# Fitting a Helical Minibinder to a Cupin Protein

A tyrosine sits among acidic residues in a short helix near the C terminus of the target, a cupin domain-containing protein from Actinomycetota. That helix, a nearby strand and several loops make up the site considered here. The binder has 76 residues and presents two helices to this surface. All structures and effects described here are computed by modelling, and none is measured.

Target sequence: MRLRDGPGCCRAARRSHRLIRRSLSRRVLGYSSLVEPQFTSLSELRRFALGEGVSAQALFGEGAMLNLVELMPDALIPPHSHPHEQLGVVLCGQLKFVVAGHEHVLAEMDAYALPGDVEHQAQAGSQGALVLDVFQPVREDYRDAAQ

Starting binder: DIEREIRRLRRRARSIQRELNRLQARRRAMKAELKASPKPSPAAKRRVEALQRRIDRLGRRYFKVMNRIIELKAQQ

Each candidate is made by editing the incumbent, the best design so far, and is then compared with it. Edits always refer to the binder.

## 1. Candidate R28G

Binder Arg28, in the first helix, hydrogen-bonds to target Ser81 and lies against target Asp117. R28G gives a worse predicted binder, and the starting design remains the incumbent.

The model cannot place this candidate reliably on the target. Glycine has no side chain to reach either partner and also tends to destabilize helices, so lost contacts and a looser helix are both plausible causes.

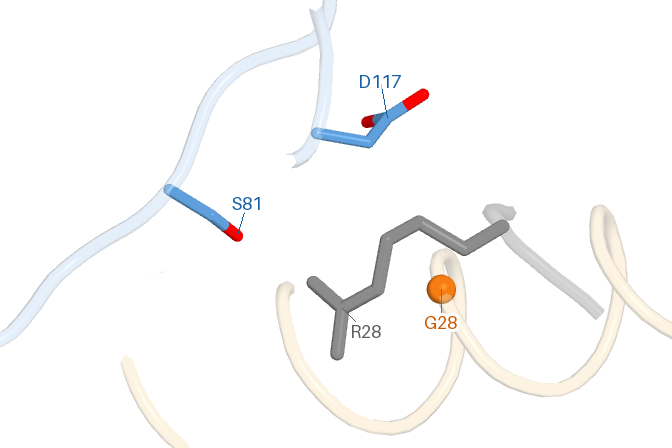
The R28G edit beside target Ser81 and Asp117, with the old side chain in gray, the new one in orange and target residues in blue. Dashes in these pictures mark polar contacts in a single prediction; the description keeps to bonds found in a majority of the models.

## 2. Candidate R28Y with D56Y

Here tyrosine replaces both binder Arg28, the partner of target Ser81 and Asp117, and binder Asp56, which grazes target Glu140 and Asp141 from the second helix. Once both edits are in the sequence, predicted affinity is much lower, and neither is kept.

No dependable binding geometry emerges. Two bulky rings may be hard to accommodate beside these polar residues, but the paired result cannot apportion the blame.

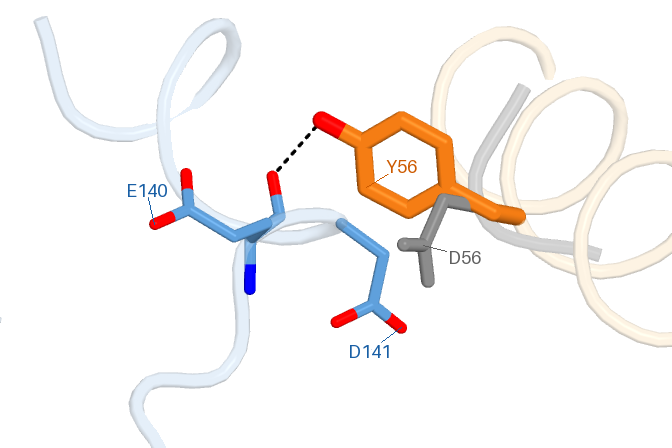
The D56Y edit beside target Glu140 and Asp141.

## 3. Candidate N21D with M66V

Binder Asn21, in the first helix, only brushes target Pro79 and His80. Binder Met66, in the second, rests against target Gly51 and Glu52. With N21D and M66V, the predicted affinity class is improved, and this candidate becomes the incumbent.

Asp21 makes no lasting contact with the target, while Val66 lies against target Ala49 and Gly51. Elsewhere, binder Arg10 loses its close packing with target Glu52. A compact hydrophobic side chain may suit the small residues of this strand, although neither edit is tested alone and either could supply the gain.

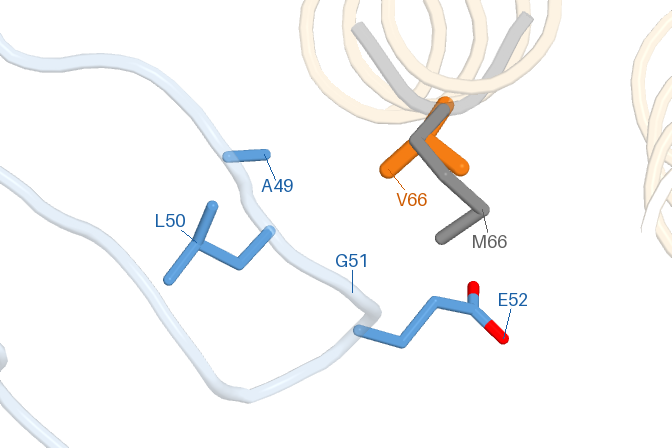
The M66V edit beside target Ala49, Leu50, Gly51 and Glu52.

## 4. Candidate Q24G with F63D

Binder Gln24, in the first helix, makes glancing contact with target Ser81 and His82. Binder Phe63, in the second, nestles against target Leu50, Asp141 and Tyr142. The computed effect of Q24G with F63D on binding is strongly unfavorable, so the incumbent stands.

The candidate has no reliable placement. Aspartate removes a ring from a partly hydrophobic patch and brings negative charge toward target Asp141, while glycine may weaken the first helix. Either edit could account for the loss.

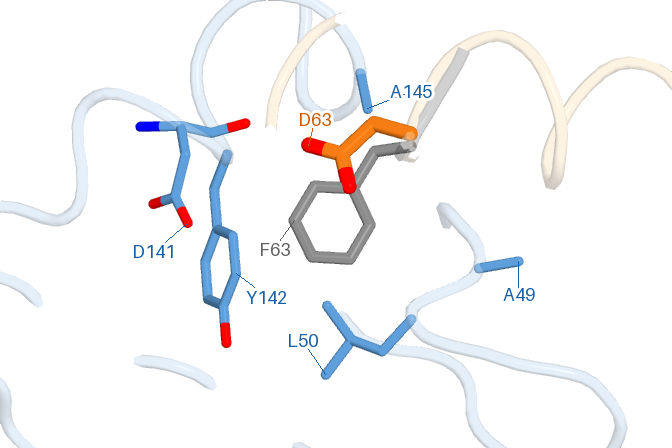
The F63D edit, with the variant overlaid on the earlier design's pose, near target Leu50, Asp141 and Tyr142.

## 5. Candidate Q52D with R60L

Both positions lie in the second helix. Binder Gln52 just reaches target Pro83, and binder Arg60 runs along target Asp141 and Asp144, forming a salt bridge with the latter. The effect of Q52D with R60L on predicted binding is sharply negative, and both edits are dropped.

The modelled complex is too uncertain to supply contacts. Leucine offers no hydrogen bonds to an acidic surface, and aspartate is a poorer helix former than glutamine, but their contributions cannot be separated.

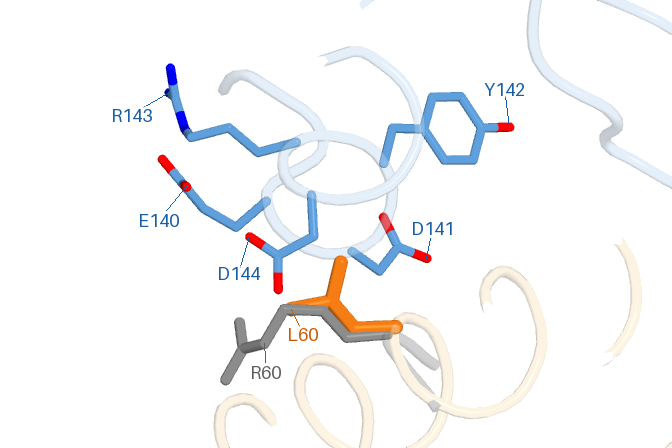
The R60L edit, with the variant overlaid on the earlier design's pose, near target Glu140, Asp141 and Asp144.

## 6. Candidate F63Y

This edit adds a hydroxyl to the ring of binder Phe63, which contacts target Leu50, Asp141 and Tyr142. Taken on its own, F63Y appears to disfavor binding strongly in the prediction for this incumbent, and it is not adopted.

The model finds no convincing arrangement of the two proteins, so there are no contacts to explain why such a small chemical change costs so much.

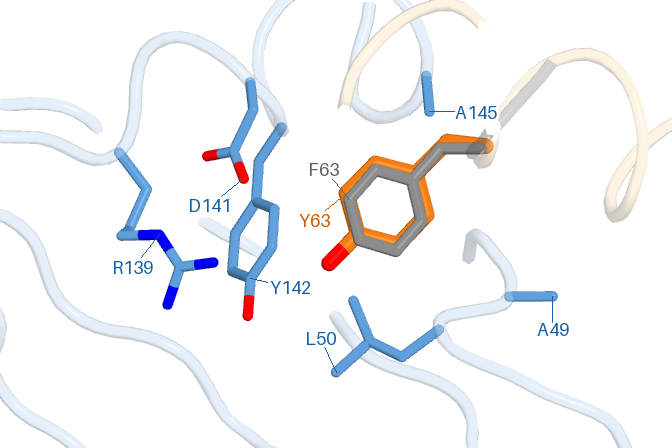
The F63Y edit, with the variant overlaid on the earlier design's pose, near target Leu50, Asp141 and Tyr142.

## 7. Candidate I70E

Binder Ile70, in the second helix, leans on target Glu52. I70E yields a better predicted binder and joins N21D and M66V in the incumbent.

Glu70 lies against target Ala49, and its carboxylate is close to the like charge of target Glu52. That proximity would ordinarily be a penalty, so the contacts do not fully explain the gain. One possibility is that glutamate suits a helix rich in arginine and lysine, whose positive charges could offset the repulsion.

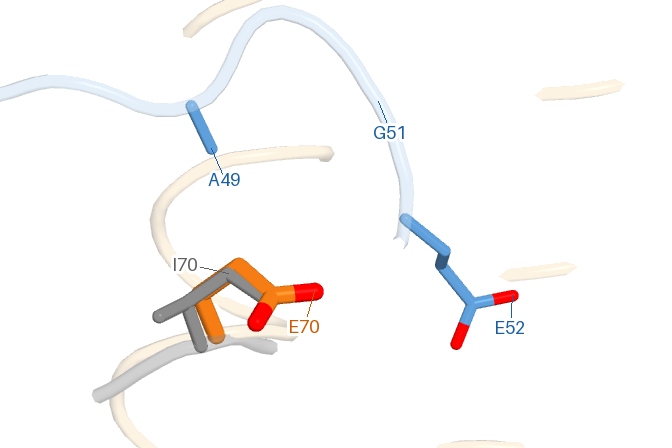
The I70E edit beside target Ala49, Gly51 and Glu52.

## 8. Candidate R27S

Binder Arg27, in the first helix, lies over target Pro83 and forms a salt bridge with target Asp117. With R27S in the sequence, affinity is expected to be about the same, and the incumbent keeps its arginine.

Ser27 has no persistent target partner. However, binder Lys31 gains a salt bridge to target Asp117, and binder Gln24 gains a hydrogen bond to the backbone of target Ser81. These neighbors probably make up for the lost contacts.

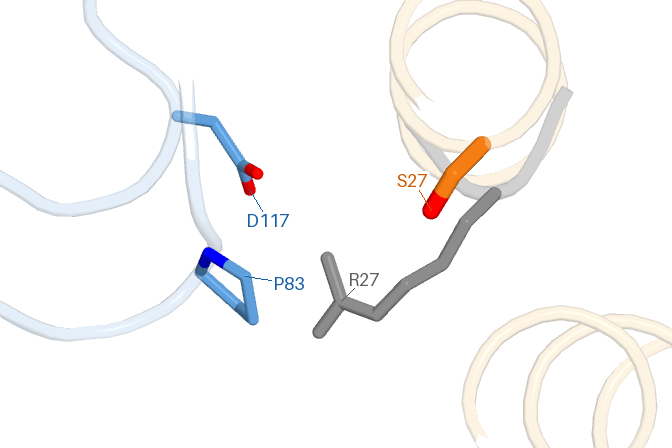
The R27S edit beside target Pro83 and Asp117.

## 9. Candidate N67W

Binder Asn67, in the second helix, fits against target Phe48 and Ala49 and hydrogen-bonds to the Ala49 backbone. For N67W, the predicted affinity class is severely compromised, and the edit is discarded.

No trustworthy complex results. A side chain that bonds to a strand's backbone must sit close to it, and tryptophan is probably too large to occupy this space or reproduce that bond.

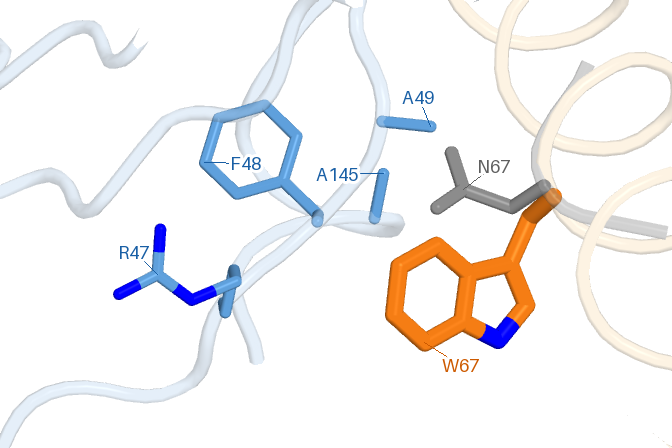
The N67W edit, with the variant overlaid on the earlier design's pose, near target Arg47, Phe48, Ala49 and Ala145.

## 10. Candidate Y62L

Binder Tyr62, in the second helix, has only marginal contact with target Leu50. The modelled effect of Y62L on binding is highly unfavorable, and the tyrosine stays.

The binder's position on the target becomes uncertain. So light a contact does not explain so large a loss. The ring may instead help to support the binder's own helices, though this is conjecture.

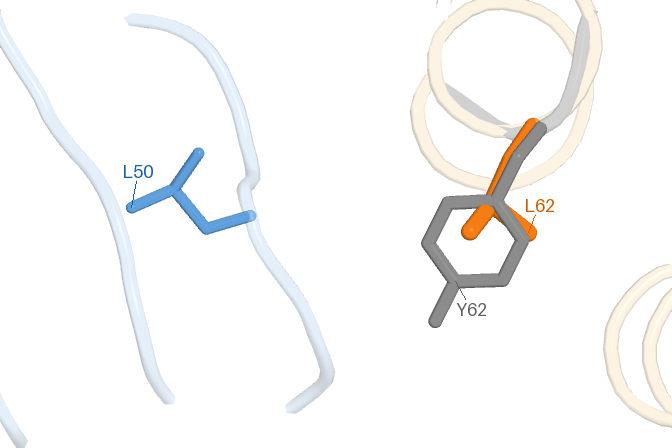
The Y62L edit, with the variant overlaid on the earlier design's pose, near target Leu50.

## 11. Candidate Q24F

In the incumbent, binder Gln24 skims target Ser81, His82, Pro83 and Asp117. The effect of Q24F on binding is predicted to be strongly negative, so the incumbent is unchanged.

The model does not settle on a credible pose. A rigid, nonpolar ring may crowd loops that a flexible amide can lie beside. The earlier glycine at this position came with a second edit, so it says little about what a smaller residue would do alone.

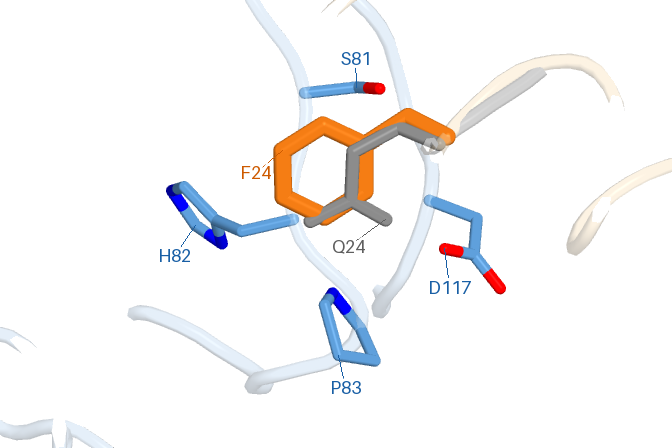
The Q24F edit, with the variant overlaid on the earlier design's pose, near target Ser81, His82, Pro83 and Asp117.

## 12. Candidate R28Y

Tyrosine again replaces binder Arg28, the partner of target Ser81 and Asp117, this time as a single edit. By itself, R28Y appears to disfavor binding in the model, and it is not carried forward.

Tyr28 still touches target Asp117, but the hydrogen bond to Ser81 is gone. Glycine also fares worse here, which suggests that the site benefits from arginine's long reach, hydrogen-bond donors and positive charge. The larger loss in candidate 2 cannot simply be assigned to D56Y, because the incumbent has since changed.

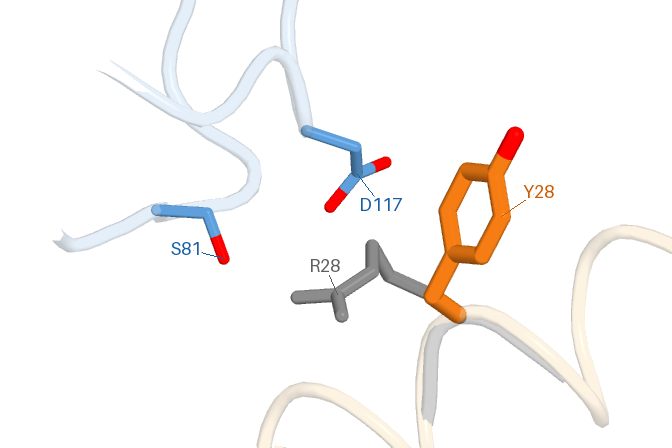
The R28Y edit beside target Ser81 and Asp117.

## 13. Candidate F63Y

Binder Phe63 still contacts target Leu50, Asp141 and Tyr142, and the incumbent now carries Glu70. In this setting, F63Y gives a better predicted binder and becomes part of the incumbent.

Tyr63 keeps all three partners, and no new hydrogen bond accounts for the gain. This candidate differs from candidate 6 only by I70E, yet the outcomes are opposite. Glu70 may steady a binding mode that accommodates the hydroxyl, or the prediction may simply be sensitive to small changes. A result obtained in one sequence need not transfer to another.

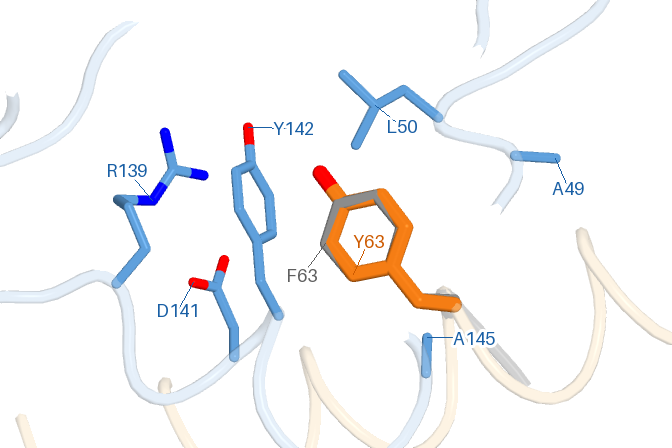
The F63Y edit beside target Leu50, Asp141 and Tyr142.

## 14. Candidate N67D

This edit replaces the amide of binder Asn67, which contacts target Phe48 and Ala49 and bonds to the Ala49 backbone, with a carboxylate of similar size. Once N67D is in the sequence, computed affinity is lower, and the asparagine is retained.

Asp67 preserves the backbone hydrogen bond and the Phe48 contact, and adds a salt bridge to target Arg46. Binder Lys64 also comes to rest against target Asp144 and Ala145. However, packing with target Ala49 is lost, as is the salt bridge between binder Arg10 and target Glu52. Those losses, or the cost of partly burying a charge, may outweigh the additions.

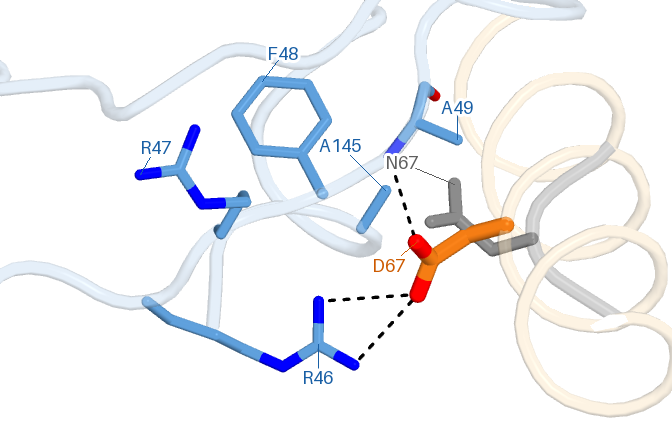
The N67D edit beside target Arg46, Phe48 and Ala49.

## 15. Candidate Y63Q

Binder Tyr63 spans target Leu50, Asp141 and Tyr142. With Y63Q, the modelled affinity class is heavily compromised, and the edit is rejected.

Gln63 retains only the contact with target Tyr142. Binder Val66 loses its packing with target Ala49, and binder Asn67 loses its packing with Phe48 and Ala49. New contacts from binder Gln24 to the target Ser81 backbone and from binder Ile69 to target Glu52 do not compensate. The aromatic ring probably helps seat the whole second helix against the strand.

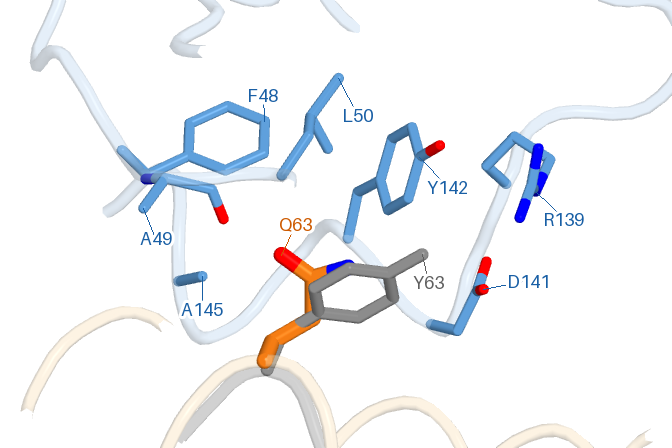
The Y63Q edit beside target Phe48, Ala49, Leu50, Asp141 and Tyr142.

## 16. Candidate R60Q

Binder Arg60 now forms salt bridges with target Glu140 and Asp144, hydrogen-bonds to the Glu140 backbone and lies along Asp141 and Asp144. Taken alone, R60Q appears roughly binding-neutral in the prediction, so the incumbent stays.

Gln60 gives up both salt bridges but keeps the backbone hydrogen bond and the contact with target Asp141. These retained interactions may matter more than the charge. Leucine could not make that hydrogen bond, which is consistent with candidate 5, although Q52D confounds the comparison.

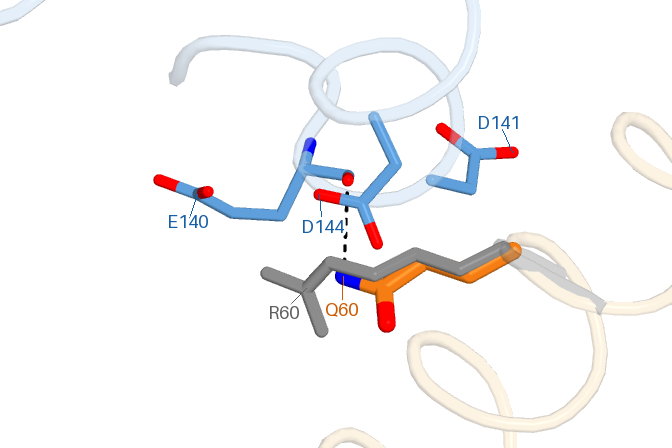
The R60Q edit beside target Glu140, Asp141 and Asp144.

## What the Target Wants

The best design overall is candidate 13, which carries N21D, F63Y, M66V and I70E. Its modelled interface is confident, and it is predicted to bind far better than the starting design.

Final binder: DIEREIRRLRRRARSIQRELDRLQARRRAMKAELKASPKPSPAAKRRVEALQRRIDRLGRRYYKVVNRIEELKAQQ

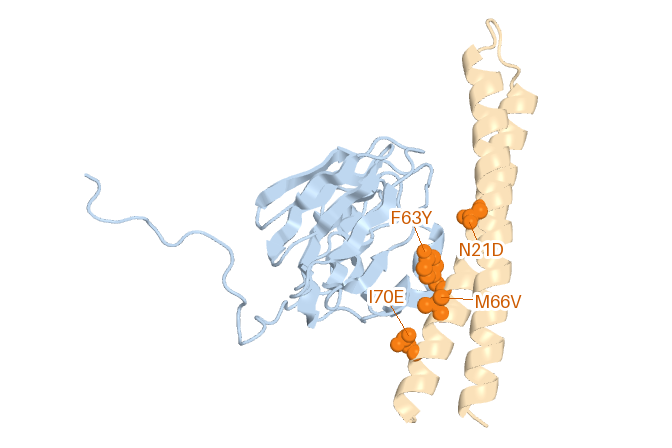
The final complex, with the target in pale blue, the binder in pale orange and side chains that differ from the start as orange spheres.

The predictions favor an interface centered on the binder's second helix. Position 63 calls for an aromatic ring against target Leu50, Asp141 and Tyr142, with tyrosine preferred to phenylalanine only when Glu70 is present. Position 67 favors a small, neutral amide bonded to the target Ala49 backbone. Binder Val66 and Glu70 also meet Ala49, though valine's benefit is not separated from that of Asp21.

Around this center, the predictions favor polar side chains facing the target's acidic residues. Binder Arg28 is preferred beside target Ser81 and Asp117, while position 27 tolerates serine, apparently with help from binder Lys31 and Gln24. Position 60 accepts arginine or glutamine, each bonding to the target Glu140 backbone. Binder Arg10 and Lys73 both pair with target Glu52, but neither is tested by an edit.

The predictions argue against removing the ring at binder position 63, placing bulk or negative charge at 67, and exchanging Arg28 for glycine or tyrosine. They also caution against treating light contacts as free positions, since both Q24F and Y62L carry large predicted penalties.